The antibody in this study covers a patch of strands and loops on a DUF7683 domain-containing protein from Bacteroidota. The surface is rich in aspartate and glutamate, with tyrosines and other hydrophobic side chains scattered among the charges.

Target sequence: MNIVREIVAYQKEGDKFIDSVEIDLSIEKLIEILNVNIEDDPGVYLVYEIDKKQFFKLLELAPELSKINFDEGAIYYECSEIK

Starting antibody Fv: VH: QVQLVQSGAEVKKPGASVKVSCKASGYNFTHKEISWVRQAPGQGLEWMGVIDYDGDTAYAQKLQGRVTMTTDTSTSTAYMELRSLRSDDTAVYYCARIMRTHRGVWGQGTTVTVSS VL: DIQMTQSPSSLSASVGDRVTITCRASEDIYKYLSWYQQKPGKAPKLLIYAADKLRTGVPSRFSGSGSGTDFTLTISSLQPEDFATYYCQQFYDLVTFGQGTKLEIK

Here is the predicted structure of the unmutated complex.
């Protein structure tokens, strides 16, 4: 069972999906960039809203994120998995 | 808009099977789990199982052996089939995104009535 | 299986009241918990995700708190449209719903 971790863009108003990009970063990098409290989310499975500084840190490590226009959406980290 | 649109109401006899569809629109179905949840009249919500894009499933232990969940990615549609129906399977059946989500999208529900 | 126990099972309250509903998990689920509102004949709606984060569009009178095994949904000033049934739901290990809390007008 593989964990899928994504950066997802939604319209800022309403709930319309715009686009998503699968990312392959280590848990250590995700904890650092997303400011994860490991006592609450040790596996980085929760949803996190991404601010501009975080987005560009992620983009440096995952260039495929250039597909997403940060200014046109509300940007989230999402994890998909079946346990 | 993200929507989950389900197939229409079903009336079945004990021992039959039912297959409910759930079509996703307004988003990419790829890499998204779909859960099925049912609610008997006057009762709470009961999780039935989940399927992801890759076709991996997990079912509630109570329903193991009676339920099959599938997807058709070309049509962005999920299916739930429940076999060997009994009268206590009478419920509203929902498809929903309820795992690791901040949007919580639910289908409109499909009423399945099982009666002799 | 992780069991989710809600308290109370039902509650009568008046408009303007502060309402608190609790949910207890049988084991540590960290913050892997959601709260839903359901009105008769309608599908449930997500209110709170990740235990304490408000879904976009949900009024700020709703709040969630907790981590681990004990979780709380609070409505700070009850409105007429808030009379409904509320469910907690864990997603740490598969999915389990609480049995529901019916909130009725007094």
């Amino acid at each position: 069972m593989n964990i899928v971790r994504e950066i997802v863009a939604y319209q800022k108003e309403g709930d319309k999906f715009i686009d998503s990009v699968e990312i392959d970063l280590s848990i250590e990098k995700l904890i650092e960039i997303l400011n994860v409290n490991i006592e609450d989310d040790p596996g980085v499975y929760l949803v996190y809203e991404i601010d501009k500084k975080q987005f560009f840190k992620l983009l440096e490590l995952a260039p495929e994120l250039s597909k997403i226009n940060f200014d046109e959406g509300a940007i989230y980290y999402e994890c998909s998995e079946i346990k | 808009q993200v929507q989950l649109v389900q197939s229409g109401a079903e009336v079945k006899k004990p021992g039959a099977s039912v297959k409910v569809s759930c079509k996703a629109s307004g988003y990419n179905f790829t890499h998204k789990e779909i859960s099925w949840v049912r609610q008997a009249p006057g009762q709470g919500l009961e999780w039935m199982g989940v399927i992801d894009y890759d076709g991996d499933t997990a079912y509630a232990q109570k329903l193991q052996g009676r339920v099959t969940m599938t997807t058709d990615t070309s049509t962005s549609t999920a299916y739930m089939e429940l076999r060997s129906l009994r009268s206590d399977d009478t419920a509203v059946y929902y498809c929903a995104r309820i795992m690791r989500t901040h949007r919580g999208v639910w289908g409109q529900g499909t009423t399945v009535t099982v009666s002799s | 299986d992780i069991q989710m126990t809600q308290s109370p099972s039902s509650l009568s309250a008046s408009v303007g009241d502060r309402v608190t509903i609790t949910c207890r998990a049988s084991e540590d689920i960290y913050k892997y918990l959601s709260w839903y509102q359901q009105k008769p004949g309608k599908a449930p709606k997500l209110l709170i995700y990740a235990a304490d984060k408000l879904r976009t569009g949900v009024p700020s009178r709703f709040s969630g708190s907790g981590s681990g095994t004990d979780f709380t949904l609070t409505i700070s000033s009850l409105q007429p449209e808030d009379f409904a049934t509320y469910y907690c739901q864990q997603f740490y290990d598969l999915v389990t719903f609480g049995q529901g809390t019916k909130l009725e007008i007094k």

The prefixes H: and L: mark the antibody's heavy and light chains, and residues without a prefix belong to the target. Numbering runs sequentially along each chain. Every structure and binding verdict here comes from computation, not from experiment. In each trial, a script makes swaps in the working design, meaning the best one so far.

## Trial 1: H:D56S and H:R100T

Q: What happens when H:D56S in CDR-H2 and H:R100T in CDR-H3 replace charges with small polar groups?

A: Predicted binding is about the same, so the starting design stays. H:T100 keeps the arginine's hydrogen bond to the C79 backbone but gives up Y45 and E81. H:S56 rests against M1, which the aspartate only grazed. Either the changes are minor or they offset each other.

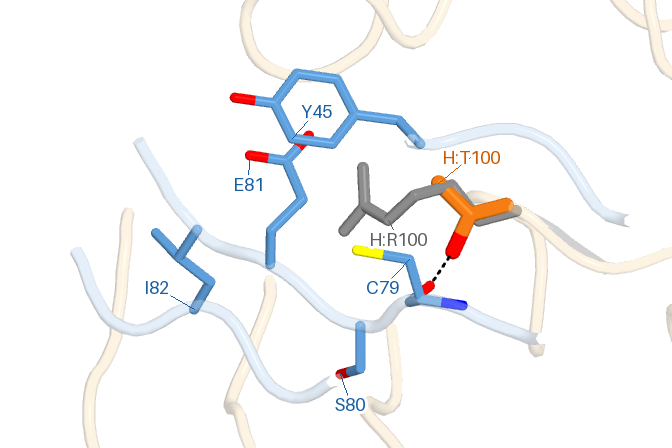
H:R100T near Y45, C79 and E81, with the old side chain gray, the new one orange and target residues blue. Each close-up shows one of several predicted models, with close polar atoms joined by dashes; the description keeps to bonds found in a majority of the models.

## Trial 2: H:D52E

Q: Does lengthening a CDR-H2 acid with H:D52E matter?

A: The swap is predicted to boost binding and enters the working design. The side chain moves from I82 to E81, and H:D54 takes over at I82. This brings like charges together, while H:R100 loses its Y45 contact and its bond to the E81 backbone, so the contacts do not readily explain the gain.

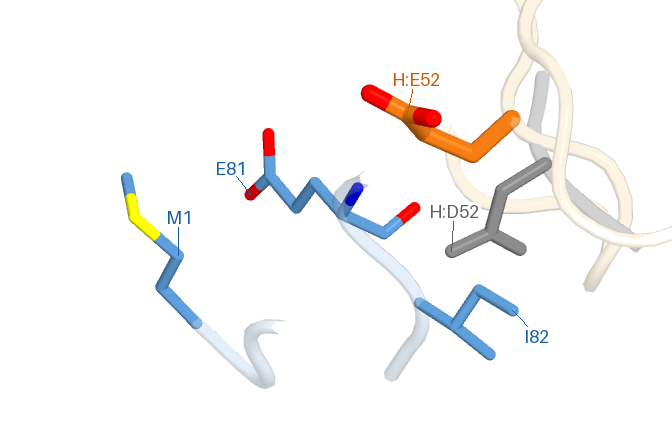
H:D52E with target residues M1, E81 and I82.

## Trial 3: L:K53I

Q: How does L:K53I, a hydrophobic swap in CDR-L2, fare?

A: The modelled interaction gets weaker, and lysine stays. L:K53 donates a hydrogen bond to the V47 backbone, whereas isoleucine has no side-chain donor and finds no lasting partner. L:Y49 picks up a bond to V47, but several heavy-chain contacts slip, so the cost may be spread across the interface.

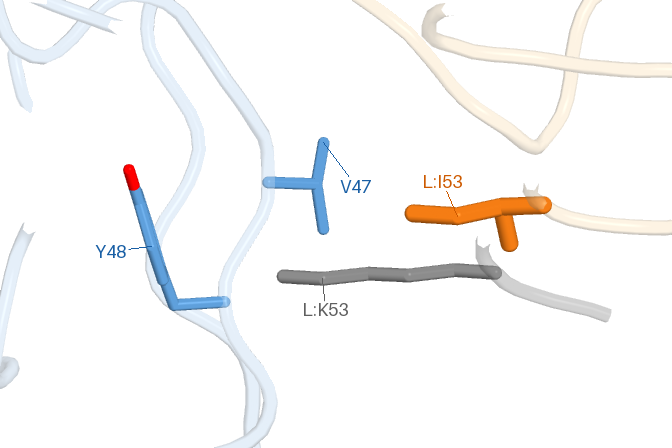
L:K53I beside target residues V47 and Y48.

## Trial 4: H:N28D and H:D56R

Q: What comes of pairing H:N28D in CDR-H1 with the charge reversal H:D56R?

A: The pair is computed to be unfavorable and is dropped. H:D28 retains little of the asparagine's contact with F17, and position H:56 switches from K83 to I82. The antibody shifts on the target, breaking the bonds from H:H31 to S80 and H:R100 to C79. Either swap could be responsible.

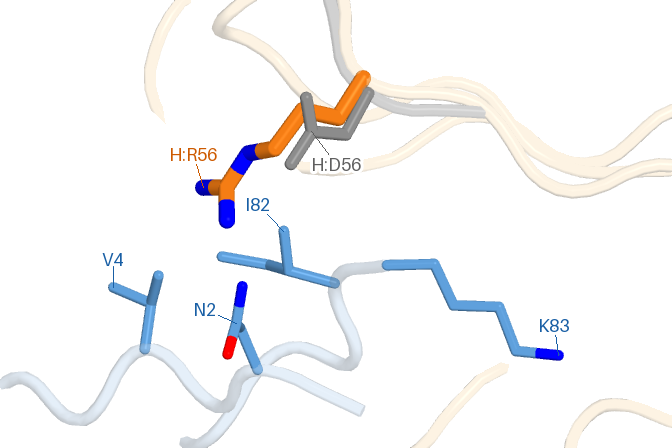
H:D56R near I82 and K83, with the old binder overlaid on the new pose.

## Trial 5: H:T101I

Q: What does H:T101I do in the middle of CDR-H3?

A: It is predicted to diminish binding sharply, so threonine remains. Both side chains merely brush V47, though elsewhere H:D54 stops packing against I82, and H:R103 against D15. The direct contacts do not explain so large a penalty. Threonine's size or hydroxyl may help shape the loop.

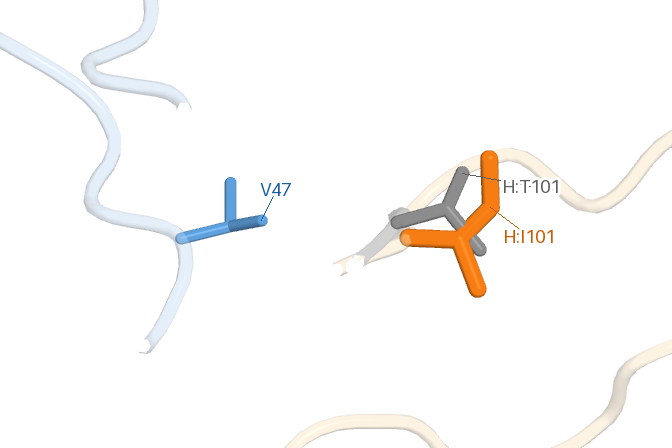
H:T101I next to target residue V47.

## Trial 6: H:K32Y and H:R100D

Q: What if H:K32Y in CDR-H1 accompanies H:R100D?

A: The modelled interaction gets much weaker, and neither swap is kept. The lysine's salt bridges to E6 and E78 give way to a tyrosine that hydrogen-bonds to E78. H:D100 touches L46 in place of the arginine's bond to the C79 backbone. Making the binder more negative plausibly suits this acidic surface poorly.

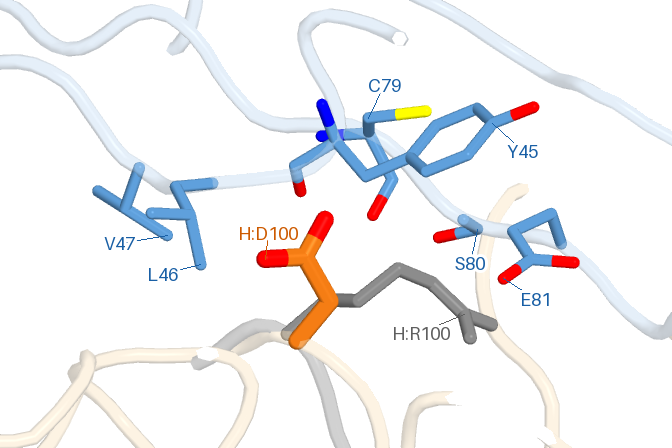
H:R100D with target residues Y45, L46, C79 and E81.

## Trial 7: H:Y27F and H:D54E

Q: How do the conservative swaps H:Y27F in CDR-H1 and H:D54E in CDR-H2 play out?

A: Together they are computed to be unfavorable, leaving the working design unchanged. H:F27 only skims F17, where tyrosine packed. H:D54 lay against I82 and K83 and bonded to the K83 backbone, but the longer glutamate holds no stable contact. Similar chemistry does not guarantee a similar fit.

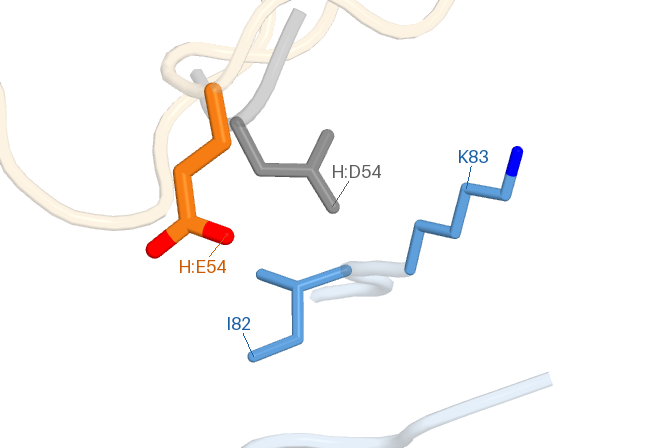
H:D54E near target residues I82 and K83.

## Trial 8: H:H102R and H:R103L

Q: What follows when H:H102R and H:R103L move an arginine one place along CDR-H3?

A: The modelled interaction gets stronger, and both swaps carry forward. H:R102 keeps the histidine's packing with Y10, V47 and Y76, trading its hydrogen bond to E78 for a salt bridge to D15. H:L103 still lies against Y10 and D15, although the old bridges from H:R103 and L:R55 to D15 are gone. Arginine may suit H:102 because its long stem packs while its tip pairs with the acid, but neither swap is tested alone.

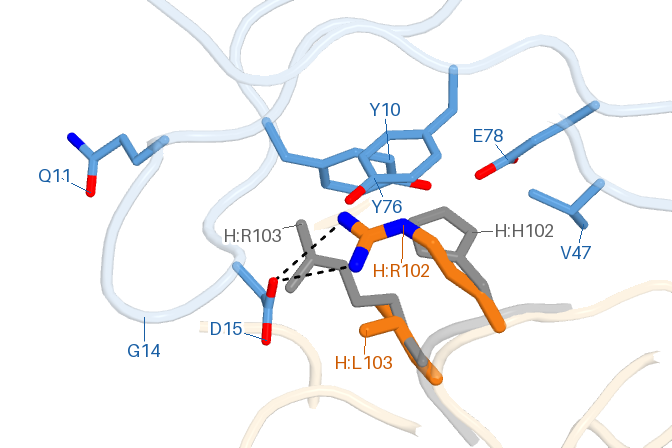
H:H102R and H:R103L among Y10, D15, V47, Y76 and E78.

## Trial 9: L:Y32S

Q: What is the effect of shrinking a CDR-L1 side chain with L:Y32S?

A: It is predicted to diminish binding, so tyrosine stays. L:Y32 hydrogen-bonds to D41 and spreads its ring across D41, Y45 and L46. Serine also has a hydroxyl but is short, scarcely reaching L46. New H:R100 contacts with Y45 and E81 apparently fail to compensate.

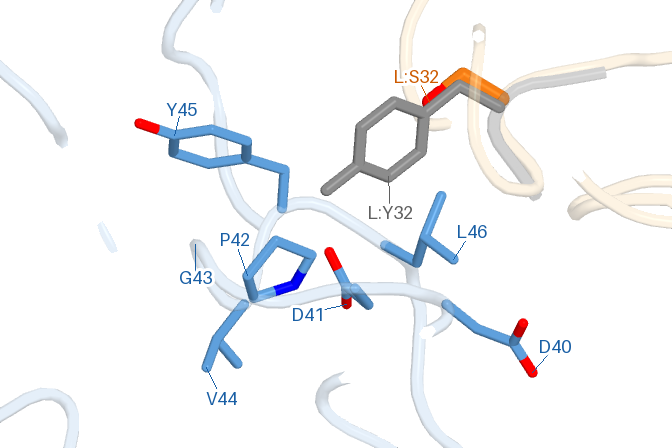
L:Y32S with target residues D40 through L46.

## Trial 10: H:D54N and L:K31G

Q: Where does H:D54N lead when combined with L:K31G in CDR-L1?

A: The combination is computed to be unfavorable and is set aside. H:N54 removes a negative charge near E81 and settles against I82. L:G31 preserves the backbone hydrogen bond with D40 but lacks the lysine's packing and salt bridge there. That loss may outweigh any relief from repulsion.

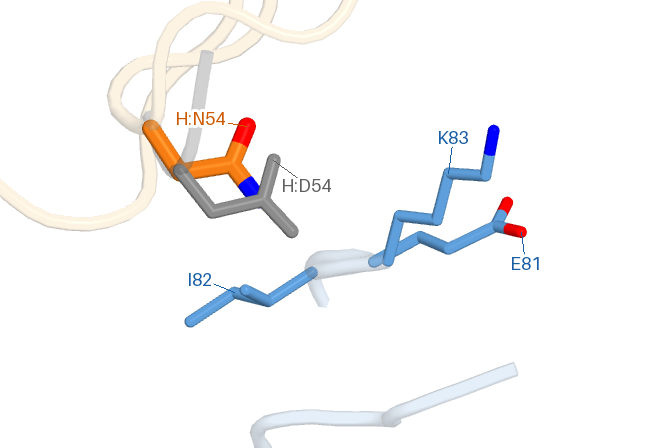
H:D54N beside target residues E81, I82 and K83.

## Trial 11: H:H31D and H:E52L

Q: How does the design respond to H:H31D in CDR-H1 plus H:E52L?

A: The modelled interaction becomes far weaker, and both are discarded. H:H31 rested on V4 and made a backbone hydrogen bond to S80, whereas aspartate puts a negative charge beside E6. Position H:52 hardly meets E81 with either side chain. Repulsion from E6 is a likely contributor, though the pair also removes the glutamate gained in trial 2.

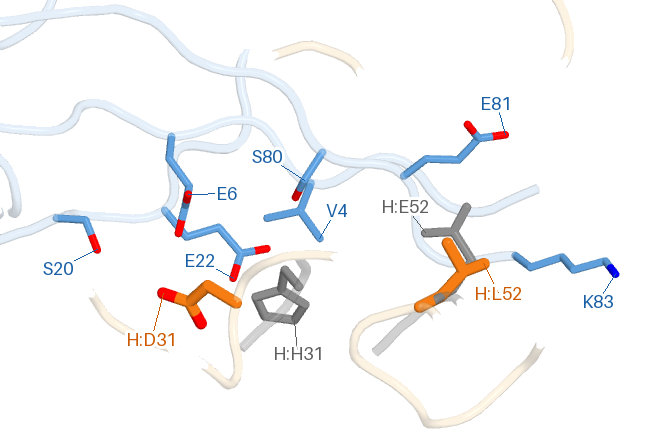
H:H31D and H:E52L with V4, E6, S80 and E81.

## Trial 12: H:D54W and H:R102L

Q: What about trading charges for hydrophobic groups with H:D54W and H:R102L?

A: This pair is computed to be strongly unfavorable and is not adopted. H:W54 replaces the charge near E81 with packing against I82. H:L102 keeps Y10 and Y76 and gains a backbone bond to E78, but loses V47 and the D15 salt bridge, which passes to L:R55. Other contacts with F17, C79 and V47 also lapse. Losing the arginine may hurt, as may tryptophan's bulk.

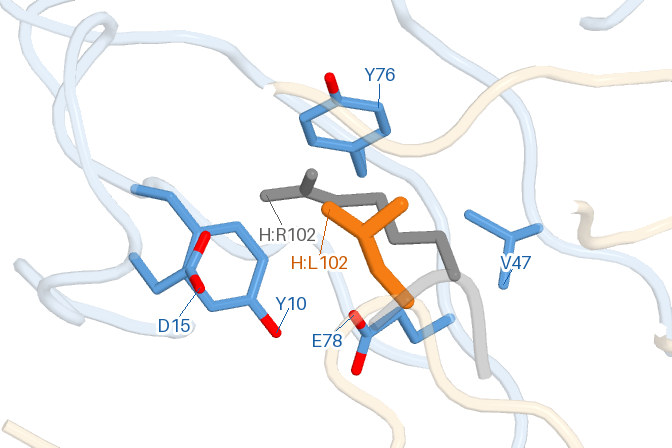
H:R102L among Y10, D15, V47, Y76 and E78.

## Trial 13: H:K32R

Q: Does exchanging one positive residue for another, H:K32R, change anything?

A: Predicted binding holds about level, so lysine is retained. Arginine reproduces the salt bridges to E6 and E78 and adds a hydrogen bond to S80, while L:R55 pairs with D15. Extra contacts need not add up to a net gain.

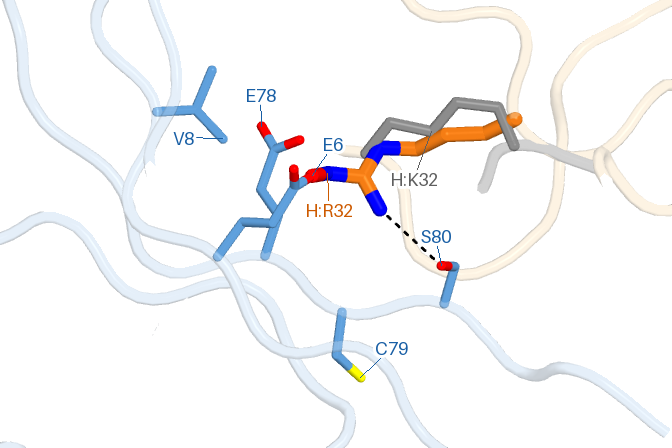
H:K32R near target residues E6, E78 and S80.

## Trial 14: H:T101I

Q: How does H:T101I behave now that H:R102 and H:L103 follow it in the loop?

A: The modelled interaction again gets much weaker, and threonine stays. Contact with V47 is marginal before and after. This time L:K53 loses its bond to V47, while H:R100 gains contacts with Y45 and E81. A large penalty in both settings suggests a cause within the loop itself.

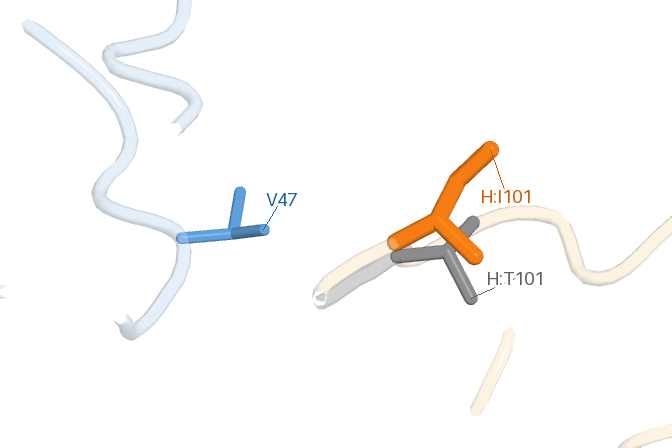
H:T101I and the target's V47.

## Trial 15: H:K32H

Q: What happens with H:K32H, which brings a shorter, mostly neutral side chain?

A: The swap is computed to be roughly neutral and is not carried forward. Histidine loses the bridges to E6 and E78 and only grazes E78, and H:N28 leaves F17. Meanwhile H:H31 bonds to E6 and H:R100 meets E81. Neighbors may be covering for the lysine, whose bridges appear replaceable.

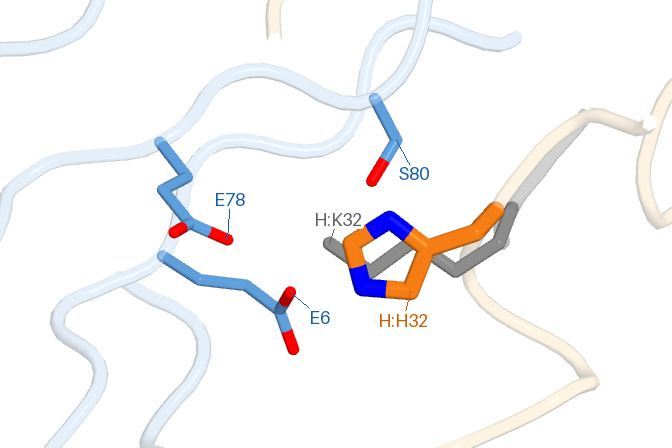
H:K32H with target residues E6, E78 and S80.

## Trial 16: H:D56E and L:Y32L

Q: What results from H:D56E together with L:Y32L?

A: They are predicted to diminish binding greatly, and the working design stands. Position H:56 moves from K83 to I82. L:L32 preserves the packing with Y45 and L46 but loses D41, hydrogen bond included. Read alongside trial 9, this suggests that tyrosine's reach to D41 matters, although H:D56E may share the blame.

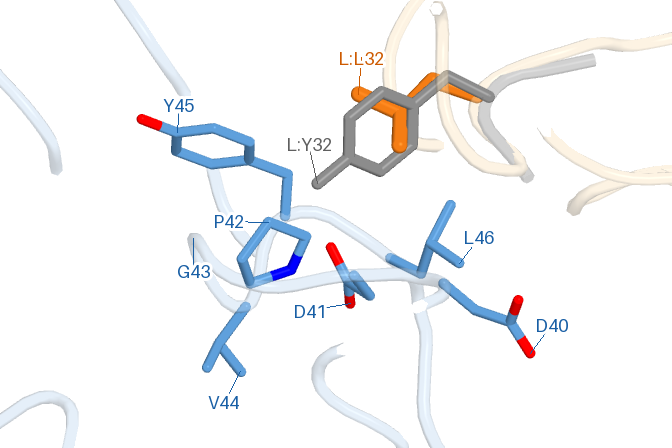
L:Y32L near target residues D41, Y45 and L46.

## Trial 17: H:Y27L and H:D56F

Q: How do the hydrophobic swaps H:Y27L and H:D56F fare?

A: The pair is computed to be favorable and joins the working design. H:L27 brushes F17 as lightly as the tyrosine it replaces, and H:F56 gives up K83 without finding a steady partner. The framework residue H:V2 gains contact with D15. These contacts explain little, though shedding a negative charge near an acidic target may help.

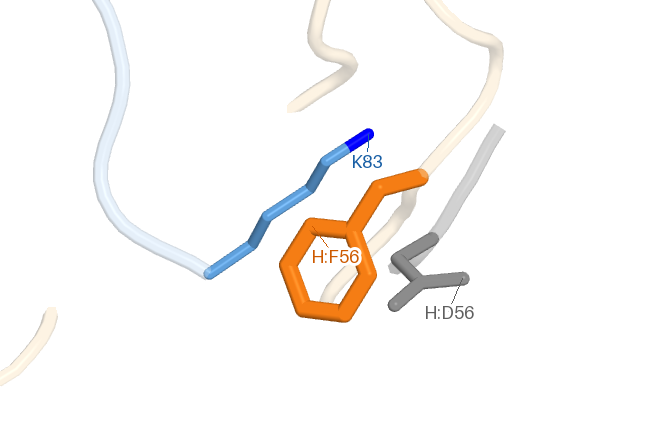
H:D56F and target residue K83.

## Trial 18: H:D54Y and H:T101I

Q: What happens when H:D54Y accompanies H:T101I?

A: The modelled interaction gets far weaker, so neither is kept. H:Y54 lies against I82, whereas the aspartate only skimmed K83, and H:F56 also reaches I82. H:I101 loses even the faint touch on V47. H:V2 leaves D15, and the backbone bond between H:G26 and F17 breaks. Its earlier results make H:T101I the likelier cause.

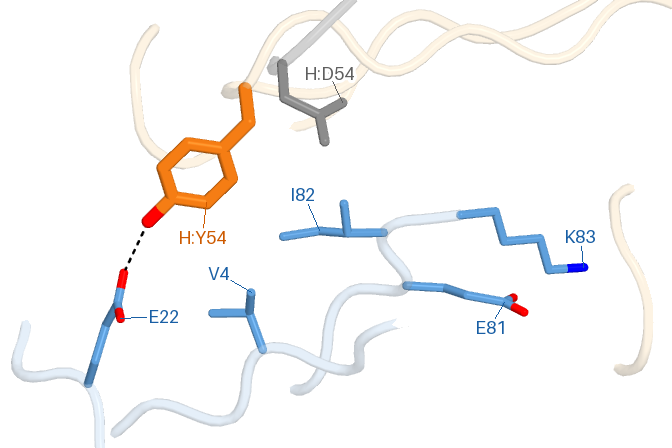
H:D54Y among target residues E81, I82 and K83.

## The resulting design

The best design overall comes from trial 17 and carries H:Y27L, H:D52E, H:D56F, H:H102R and H:R103L, with the light chain unchanged. Its predicted binding is far better than the start's, and its interface is modelled with confidence.

Final sequence: VH: QVQLVQSGAEVKKPGASVKVSCKASGLNFTHKEISWVRQAPGQGLEWMGVIEYDGFTAYAQKLQGRVTMTTDTSTSTAYMELRSLRSDDTAVYYCARIMRTRLGVWGQGTTVTVSS VL: DIQMTQSPSSLSASVGDRVTITCRASEDIYKYLSWYQQKPGKAPKLLIYAADKLRTGVPSRFSGSGSGTDFTLTISSLQPEDFATYYCQQFYDLVTFGQGTKLEIK

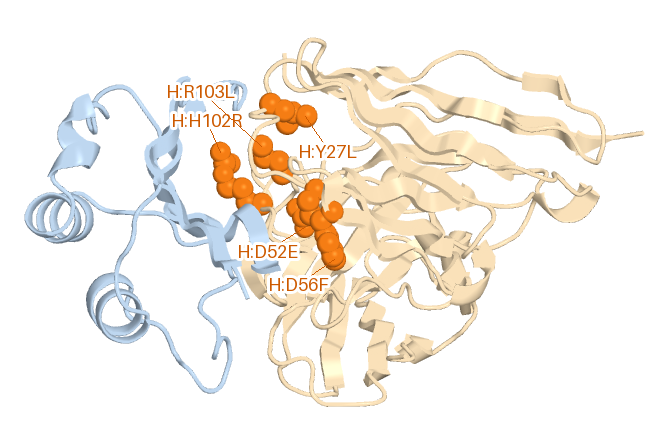
The final complex, with the target pale blue, the binder pale orange and side chains that differ from the start as orange spheres.

## What this target wants

The predictions favor a binder that meets the target's acids with positive or polar groups while covering the hydrophobic residues between them. In CDR-H3, that means arginine at H:102, lying across Y10, V47 and Y76 and pairing with D15, alongside leucine at H:103. H:100 bonds to the C79 backbone as either arginine or threonine. H:101 favors threonine over isoleucine despite hardly touching the target.

On the light chain, the favored residues are tyrosine at L:32 for D41, Y45 and L46, lysine at L:53 for the V47 backbone, and probably lysine at L:31 for D40. In CDR-H1, H:32 accepts lysine, arginine or histidine near E78. The models also prefer glutamate to aspartate at H:52, and leucine at H:27 paired with phenylalanine at H:56, for reasons the contacts leave unclear.

The clearest things to avoid are isoleucine at H:101 or L:53 and serine at L:32. New acids at H:28, H:31 or H:100, leucine at H:102 or L:32, and replacements for H:D54 also look risky, though each is predicted to diminish binding only as part of a pair and is never tested alone.